Scientist: How does a small helical protein grip a surface that mixes hydroxyl groups, charges and a few greasy side chains, when water competes for every polar group? The target is a CopY/TcrY family copper transport repressor from Lactobacillales.

Target: MNNTEKMTTSEWEVMRIVWTLGQATSREITDILQKKHSWQPSTIKTLIARLEHKGYLQHNGAVRDRHYQSTITENVAMKSILMDTLNAMCAMHIGATLADIIKDIPLSQTDITHLEVLLADKKQTAPQTVACNCLSIERKC

Starting binder, a 65-residue minibinder: QSFIDLARYFYEYLLRRRREHGRLSEDEEAALDFVEDFLGHGGDDPDFQELFLDIFRDFLRRRAQ

This is the structural model for those sequences.
């Protein structure tokens, strides 16, 4: 499933719960959210309905005690958001920006090893420079 | 304040629509429930203002069709 409609911050909170549990009823989602927030059950019901309408959640068709599950994995959703953000940037600056971000975020030893392998592989076919992709008027970014 | 005025307008619109058509869709009913709670609790949580605007923008898109 491909969905171009953005999730609100509160909708992301719901999705994180569903991804963590694998599937969840509205009662389970409500119970967890109310431990962190003072959200009303009707608001949580609305969040679930909106996520279903946007195509991020689906249910098992039950009239009572519906179980909701995600249509996409958390990794796919996170990658999609990051790719949308990166695609709005000038391509020639993405590499330096990513390096700065990596300095500031926590990475496990396993994460670092995975990145090193990916970068070593990518280096074998990488161009010397990356062109600016915002030159619709033949100017530098 | 401006969110409260828009929310009141939308709430009254949904109530009229339900009265005139006898029912609302499932996501319209959820929107009505949310707007009712939003109006009842002051409407000052930024996350719910975002949710309200998302719902209201979707409503405007449907009317433009």
């Amino acid at each position: 499933m491909n969905n171009t409609e953005k999730m609100t911050t509160s909708e992301w909170e719901v999705m994180r719960i569903v991804w963590t549990l694998g599937q969840a009823t509205s009662r389970e989602i409500t119970d967890i959210l109310q431990k962190k927030h003072s959200w009303q059950p009707s608001t949580i019901k609305t969040l679930i309905a909106r996520l279903e309408h946007k195509g991020y959640l689906q249910h098992n068709g039950a009239v009572r005690d519906r179980h909701y599950q995600s249509t996409i994995t958390e990794n796919v959703a996170m990658k999609s958001i990051l790719m949308d953000t990166l695609n709005a940037m000038c391509a020639m600056h993405i590499g330096a920006t990513l390096a700065d971000i990596i300095k500031d975020i926590p990475l496990s030893q396993t994460d670092i090893t995975h990145l090193e392998v990916l970068l070593a592989d990518k280096k074998q076919t990488a161009p010397q420079t990356v062109a600016c992709n915002c030159l619709s008027i033949e100017r530098k970014c | 304040q401006s969110f409260i005025d828009l929310a009141r307008y939308f709430y009254e619109y949904l109530l009229r629509r339900r009265r005139e058509h006898g029912r609302l869709s499932e996501d319209e009913e959820a929107a009505l429930d949310f707007v009712e709670d939003f109006l009842g609790h002051g409407g000052d949580d930024p996350d719910f203002q975002e949710l309200f605007l998302d719902i209201f923008r979707d409503f405007l898109r449907r009317r433009a069709q």

Colleague: It has to replace the water it displaces with well-placed partners. The structures here are computed, and every effect comes from a model's assessment of the interface, with nothing measured. Each mutant is compared with the baseline, the best binder so far.

Scientist: What does D47->S + F48->D, in the binder's third helix, do to binding?

Colleague: Predicted binding weakens. The pair moves a negative charge along by one position and removes an aromatic ring. Neither the start nor this mutant docks reliably, so contacts cannot explain the loss.

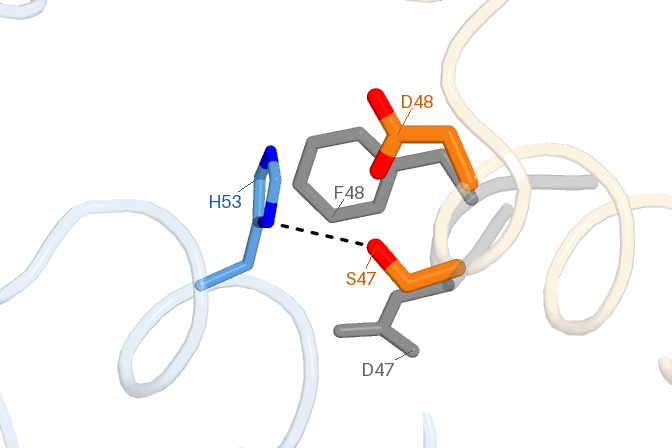
D47->S + F48->D near target H53, with the old binder overlaid on the new pose; old side chains are gray, new ones orange and target residues blue. Here and below, any dashes link polar atoms that lie close in one sampled model; the text counts only contacts that most of the models share.

Scientist: Does the binder do better with D37->G + R61->A?

Colleague: No, the prediction is about the same. Helix 2 loses an acid and helix 3 a base, but the placement remains uncertain. The start stays as the baseline.

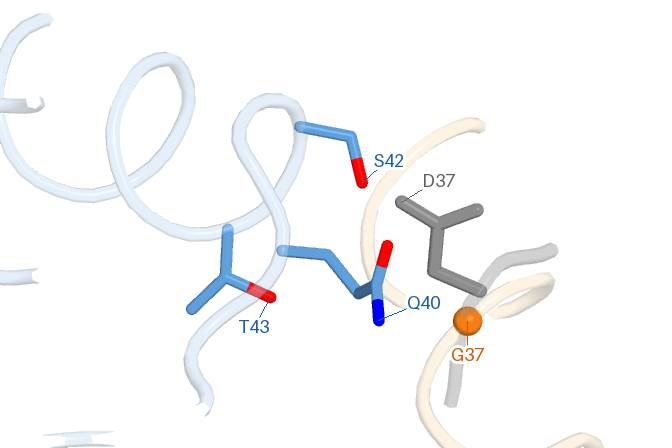
D37->G with target Q40, S42 and T43.

Scientist: Is F38->A, in helix 2, favourable?

Colleague: It is predicted to be neutral. The ring is gone and the alanine finds no consistent partner on the target, so the baseline stands.

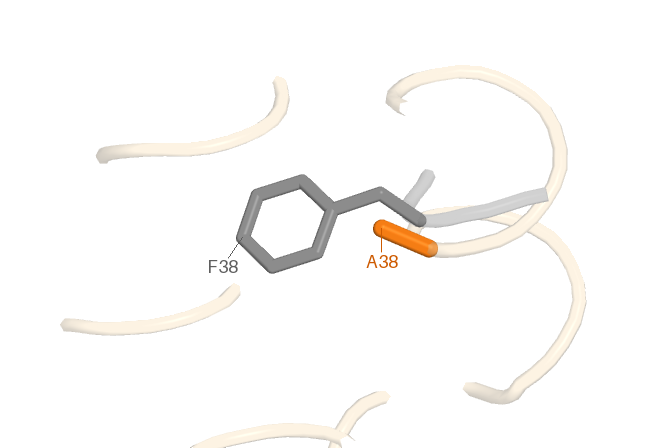
F38->A, with no target residue close enough to draw.

Scientist: Does F34->Y + L51->M make the association less stable?

Colleague: Yes, less stable in the model. It adds a hydroxyl in helix 2 and a more flexible side chain in helix 3. With the docking still unresolved, I cannot trace the loss to either.

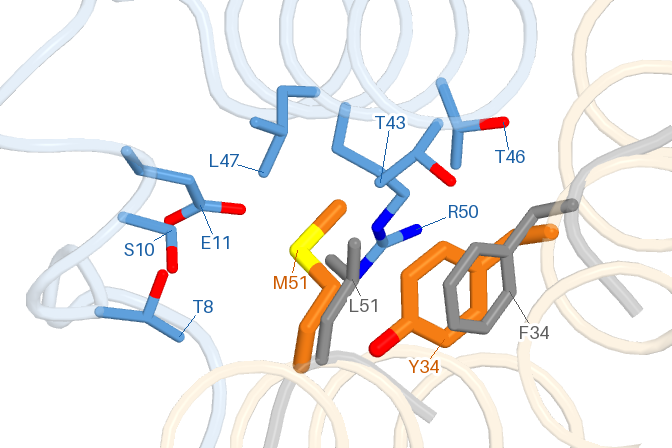
F34->Y + L51->M with target T8, S10, E11, T43, T46, L47 and R50.

Scientist: Give me a call on D33->Q + R62->E: keep, cut or indifferent?

Colleague: Keep; predicted binding improves, and this becomes the baseline. A defined pose appears. E62, in helix 3, forms a salt bridge with target R50 and both hydrogen bonds to and rests against target H53, although it also lies near the target's acidic E5. Q33, in helix 2, only grazes target S42. An acid plausibly suits R50 better than another arginine does, but the two mutations are not tested apart.

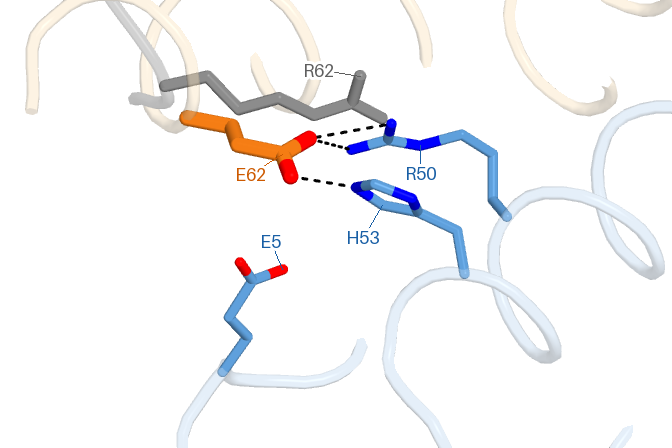
R62->E with target E5, R50 and H53, the old binder overlaid on the new pose.

Scientist: What follows from A30->G + H41->N, both in helix 2?

Colleague: Binding is expected to weaken, and the pose becomes uncertain again. A30 lies against target T46 and hydrogen bonds to it through the backbone, whereas H41 has no stable contact. Glycine removes a methyl group and tends to loosen helices, which may be the cause, though H41->N could contribute.

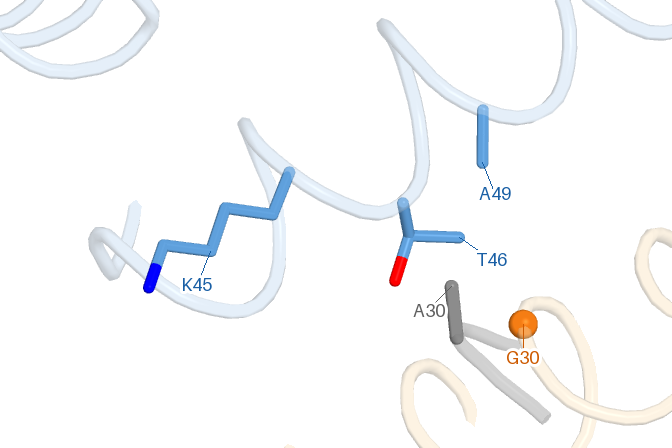
A30->G with target K45, T46 and A49.

Scientist: Does the binder bind better with D54->E, in helix 3?

Colleague: Yes, far better by prediction, and it joins the baseline. D54 already touches target T8 and hydrogen bonds to the side chain and backbone of target S10. Glutamate keeps these, adds a hydrogen bond to T8 and nestles against S10. The extra methylene probably brings the carboxylate within better reach of these donors. The gain comes even though binder D47 loses its hydrogen bonds to target H37, S38 and W39.

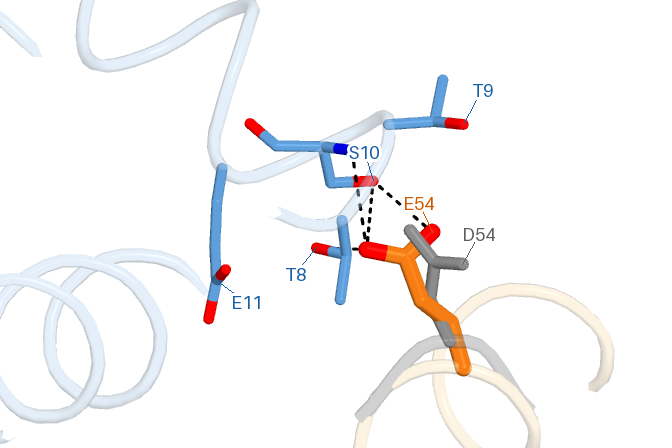
D54->E with target T8, T9, S10 and E11.

Scientist: Is L51->A a favourable change?

Colleague: Yes, the model favours it, so it is carried forward. The leucine in helix 3 contacts target W39 and T43, and alanine retains only W39. Meanwhile binder D47 regains hydrogen bonds to target H37 and the S38 backbone. My inference is that a smaller side chain lets this end of the helix settle against the target's loop.

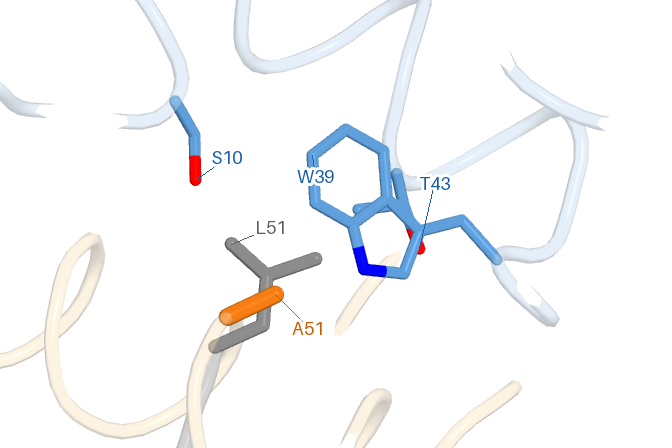
L51->A with target S10, W39 and T43.

Scientist: Does E54->S destabilize the association?

Colleague: Yes, predicted stability falls sharply, and no dependable pose remains. In the baseline, E54 hydrogen bonds to the target's T8 and S10 side chains and its T9 and S10 backbone. Serine is short and uncharged, so it presumably cannot span that network. Together with the aspartate result, this suggests that reach matters, and probably charge too.

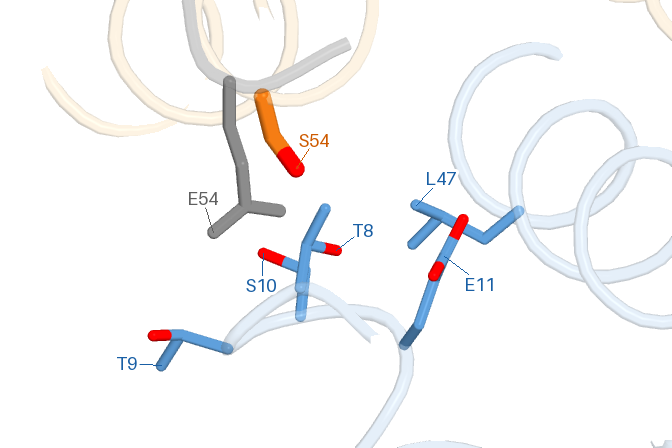
E54->S overlaid on the earlier design's pose, with target T8, T9, S10, E11 and L47.

Scientist: Keep, cut or indifferent on D27->F, in helix 2?

Colleague: Cut; modelled binding is much worse. D27 forms a salt bridge with target R50 and lies against A49 and H53. The ring still touches A49 and R50 but gives up the salt bridge and H53. Binder A30 also loses target T46, and E54 loses part of its hold on T9 and S10. Added hydrophobic bulk apparently cannot replace the charge pair.

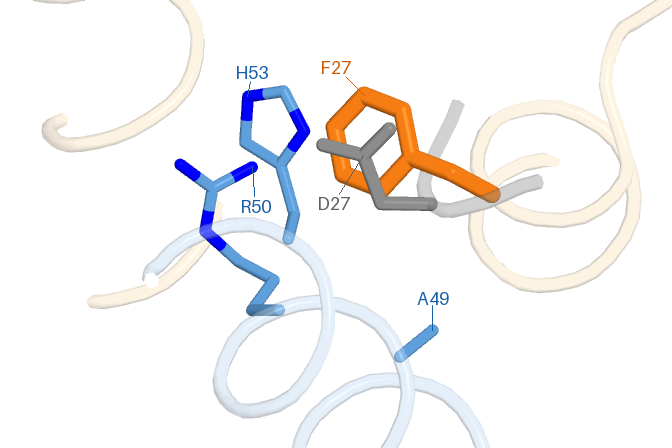
D27->F with target A49, R50 and H53.

Scientist: What is the consequence of F34->N + D47->S?

Colleague: Weaker predicted binding. F34 rests on target S42 and T43, while asparagine instead hydrogen bonds to S42, T46 and the T43 backbone. S47 keeps the aspartate's hydrogen bonds to target H37 and W39 but loses the one to the S38 backbone. Farther away, binder D27 loses its close fit against target A49 and R50. The new polar contacts may not repay the cost of shedding water, but I cannot separate the two mutations.

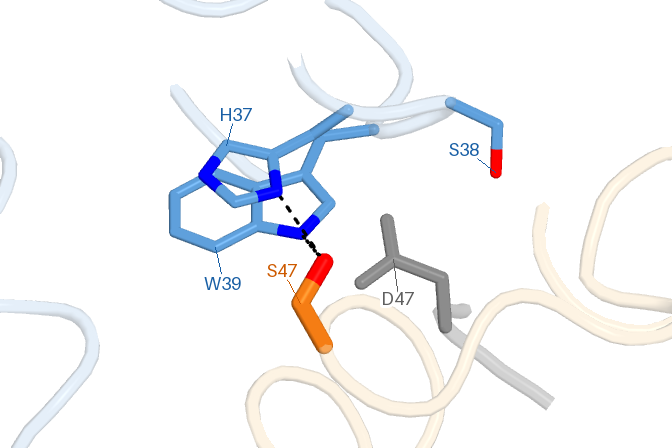
D47->S with target H37, S38 and W39.

Scientist: Is binding better with D27->F + D47->S?

Colleague: No, it is computed to be far worse, with no trustworthy placement. The pair removes both the acid facing target R50 and the one facing the H37 to W39 loop. D27->F is very damaging alone, so this says little about the serine.

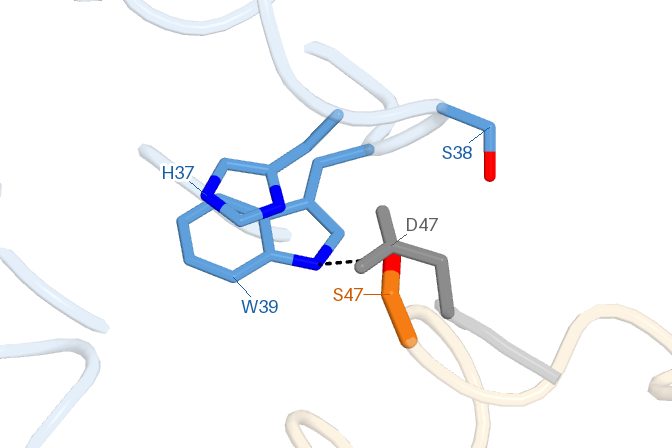
D47->S alongside target H37, S38 and W39.

Scientist: Would you call A30->R + A31->L favourable?

Colleague: No, strongly unfavourable in the prediction. Both helix 2 alanines face target T46, A30 closely and A31 lightly. The arginine merely skims target K45, T46 and A49, and the leucine skims T46 and R50. The backbone hydrogen bond to T46 disappears, and binder D27 loses its fit against A49 and R50. The larger side chains probably prop the helix away from the surface.

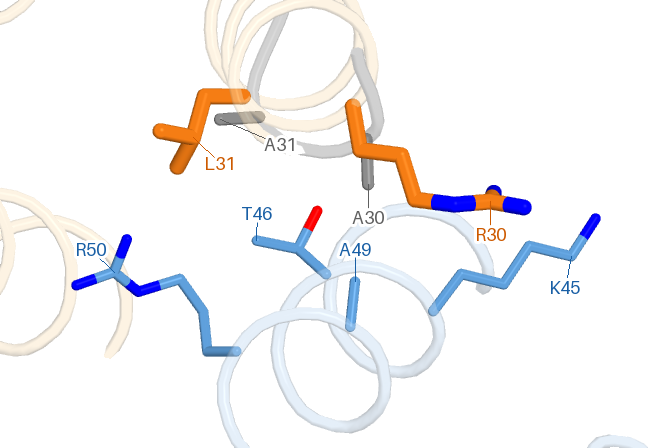
A30->R + A31->L with target K45, T46, A49 and R50.

Scientist: Does F3->M + F48->A make the complex less stable?

Colleague: No, it is predicted to be more stable, and both mutations enter the baseline. Position 3, in helix 1, has no lasting target contact either way. F48 leans on target Q40, while alanine just brushes S38 and W39. Less bulk beside that loop might help, but the contacts do not really explain the gain or show which mutation supplies it.

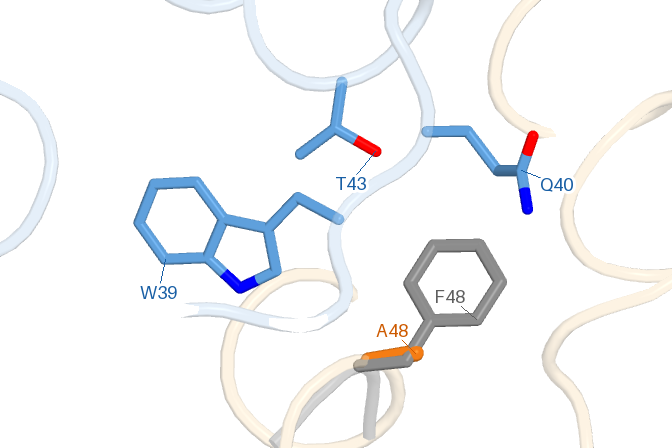
F48->A with target W39, Q40 and T43.

Scientist: What is your call on D27->F + F34->N?

Colleague: Cut; expected binding drops a long way. F27 touches target T46 and R50 without the aspartate's salt bridge, and binder F59 loses contact with R50. N34 stays against target S42 and T43 and adds hydrogen bonds to T43, but these do not rescue the mutant.

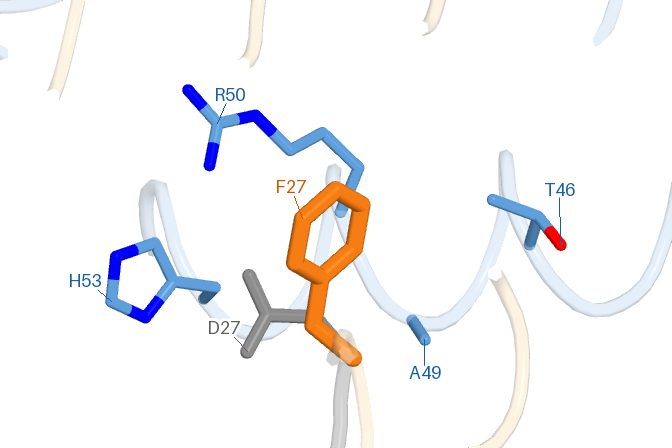
D27->F with target T46, A49, R50 and H53.

Scientist: What does D27->F + D47->S do on the present baseline?

Colleague: Predicted binding again becomes much weaker, and the docking is unresolved. Here D47 hydrogen bonds to target H37, S38 and W39, and D27 still pairs with R50. The mutations at positions 3 and 48 evidently do not make this pair tolerable.

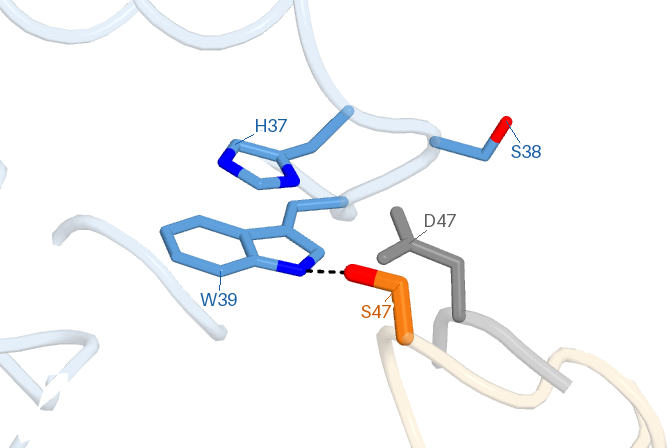
D47->S next to target H37, S38 and W39.

Scientist: Does the binder do better with F34->N + F38->A?

Colleague: No, far worse in the model, and the pose shifts. Position 34 leaves target S42 and T43 for R50, which A38 also grazes, and binder E62 no longer rests against target H53. F38 has no regular target contact, so it may support the binder's own fold. Losing both rings could unsettle helix 2, though neither is removed alone on this baseline.

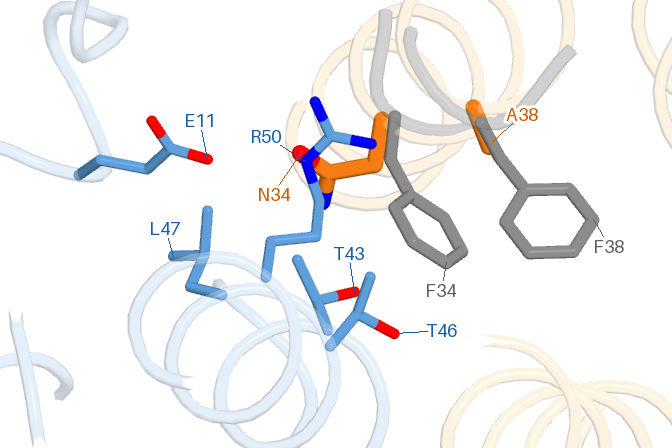
F34->N + F38->A with target E11, T43, T46, L47 and R50, the old binder overlaid on the new pose.

Scientist: Which design is best overall?

Colleague: The one carrying F3->M + D33->Q + F48->A + L51->A + D54->E + R62->E. It has a confident modelled interface and far better predicted binding than the start.

Final binder: QSMIDLARYFYEYLLRRRREHGRLSEDEEAALQFVEDFLGHGGDDPDAQEAFLEIFRDFLRERAQ

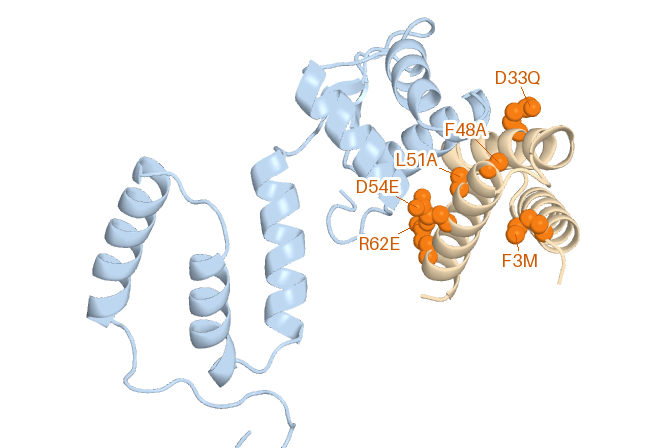
The final complex, with the target pale blue, the binder pale orange and side chains that differ from the start as orange spheres.

Scientist: So what does this target want from a binder?

Colleague: The predictions favour well-placed acids on helices 2 and 3. The clearest cases are glutamate at binder position 54, reaching target T8, T9 and S10, and aspartate at 27, paired with target R50. Binder D58 and E62 also form salt bridges with R50, and D58 with target K54. Binder D47 hydrogen bonds to the target's H37 to W39 loop, although its own contribution is never isolated.

Between these polar anchors, the predictions favour a close fit: alanine at 30 against target T46, alanine at 51 against W39, and phenylalanine at 34 over S42 and T43. The evidence for 30 and 34 comes only from paired mutations. Binder I55 and F59 add nonpolar contact with target T46, L47 and R50, but are not varied.

They argue against shortening residue 54, putting a ring in place of the acid at 27, crowding positions 30 and 31, or trading the ring at 34 for a small polar group.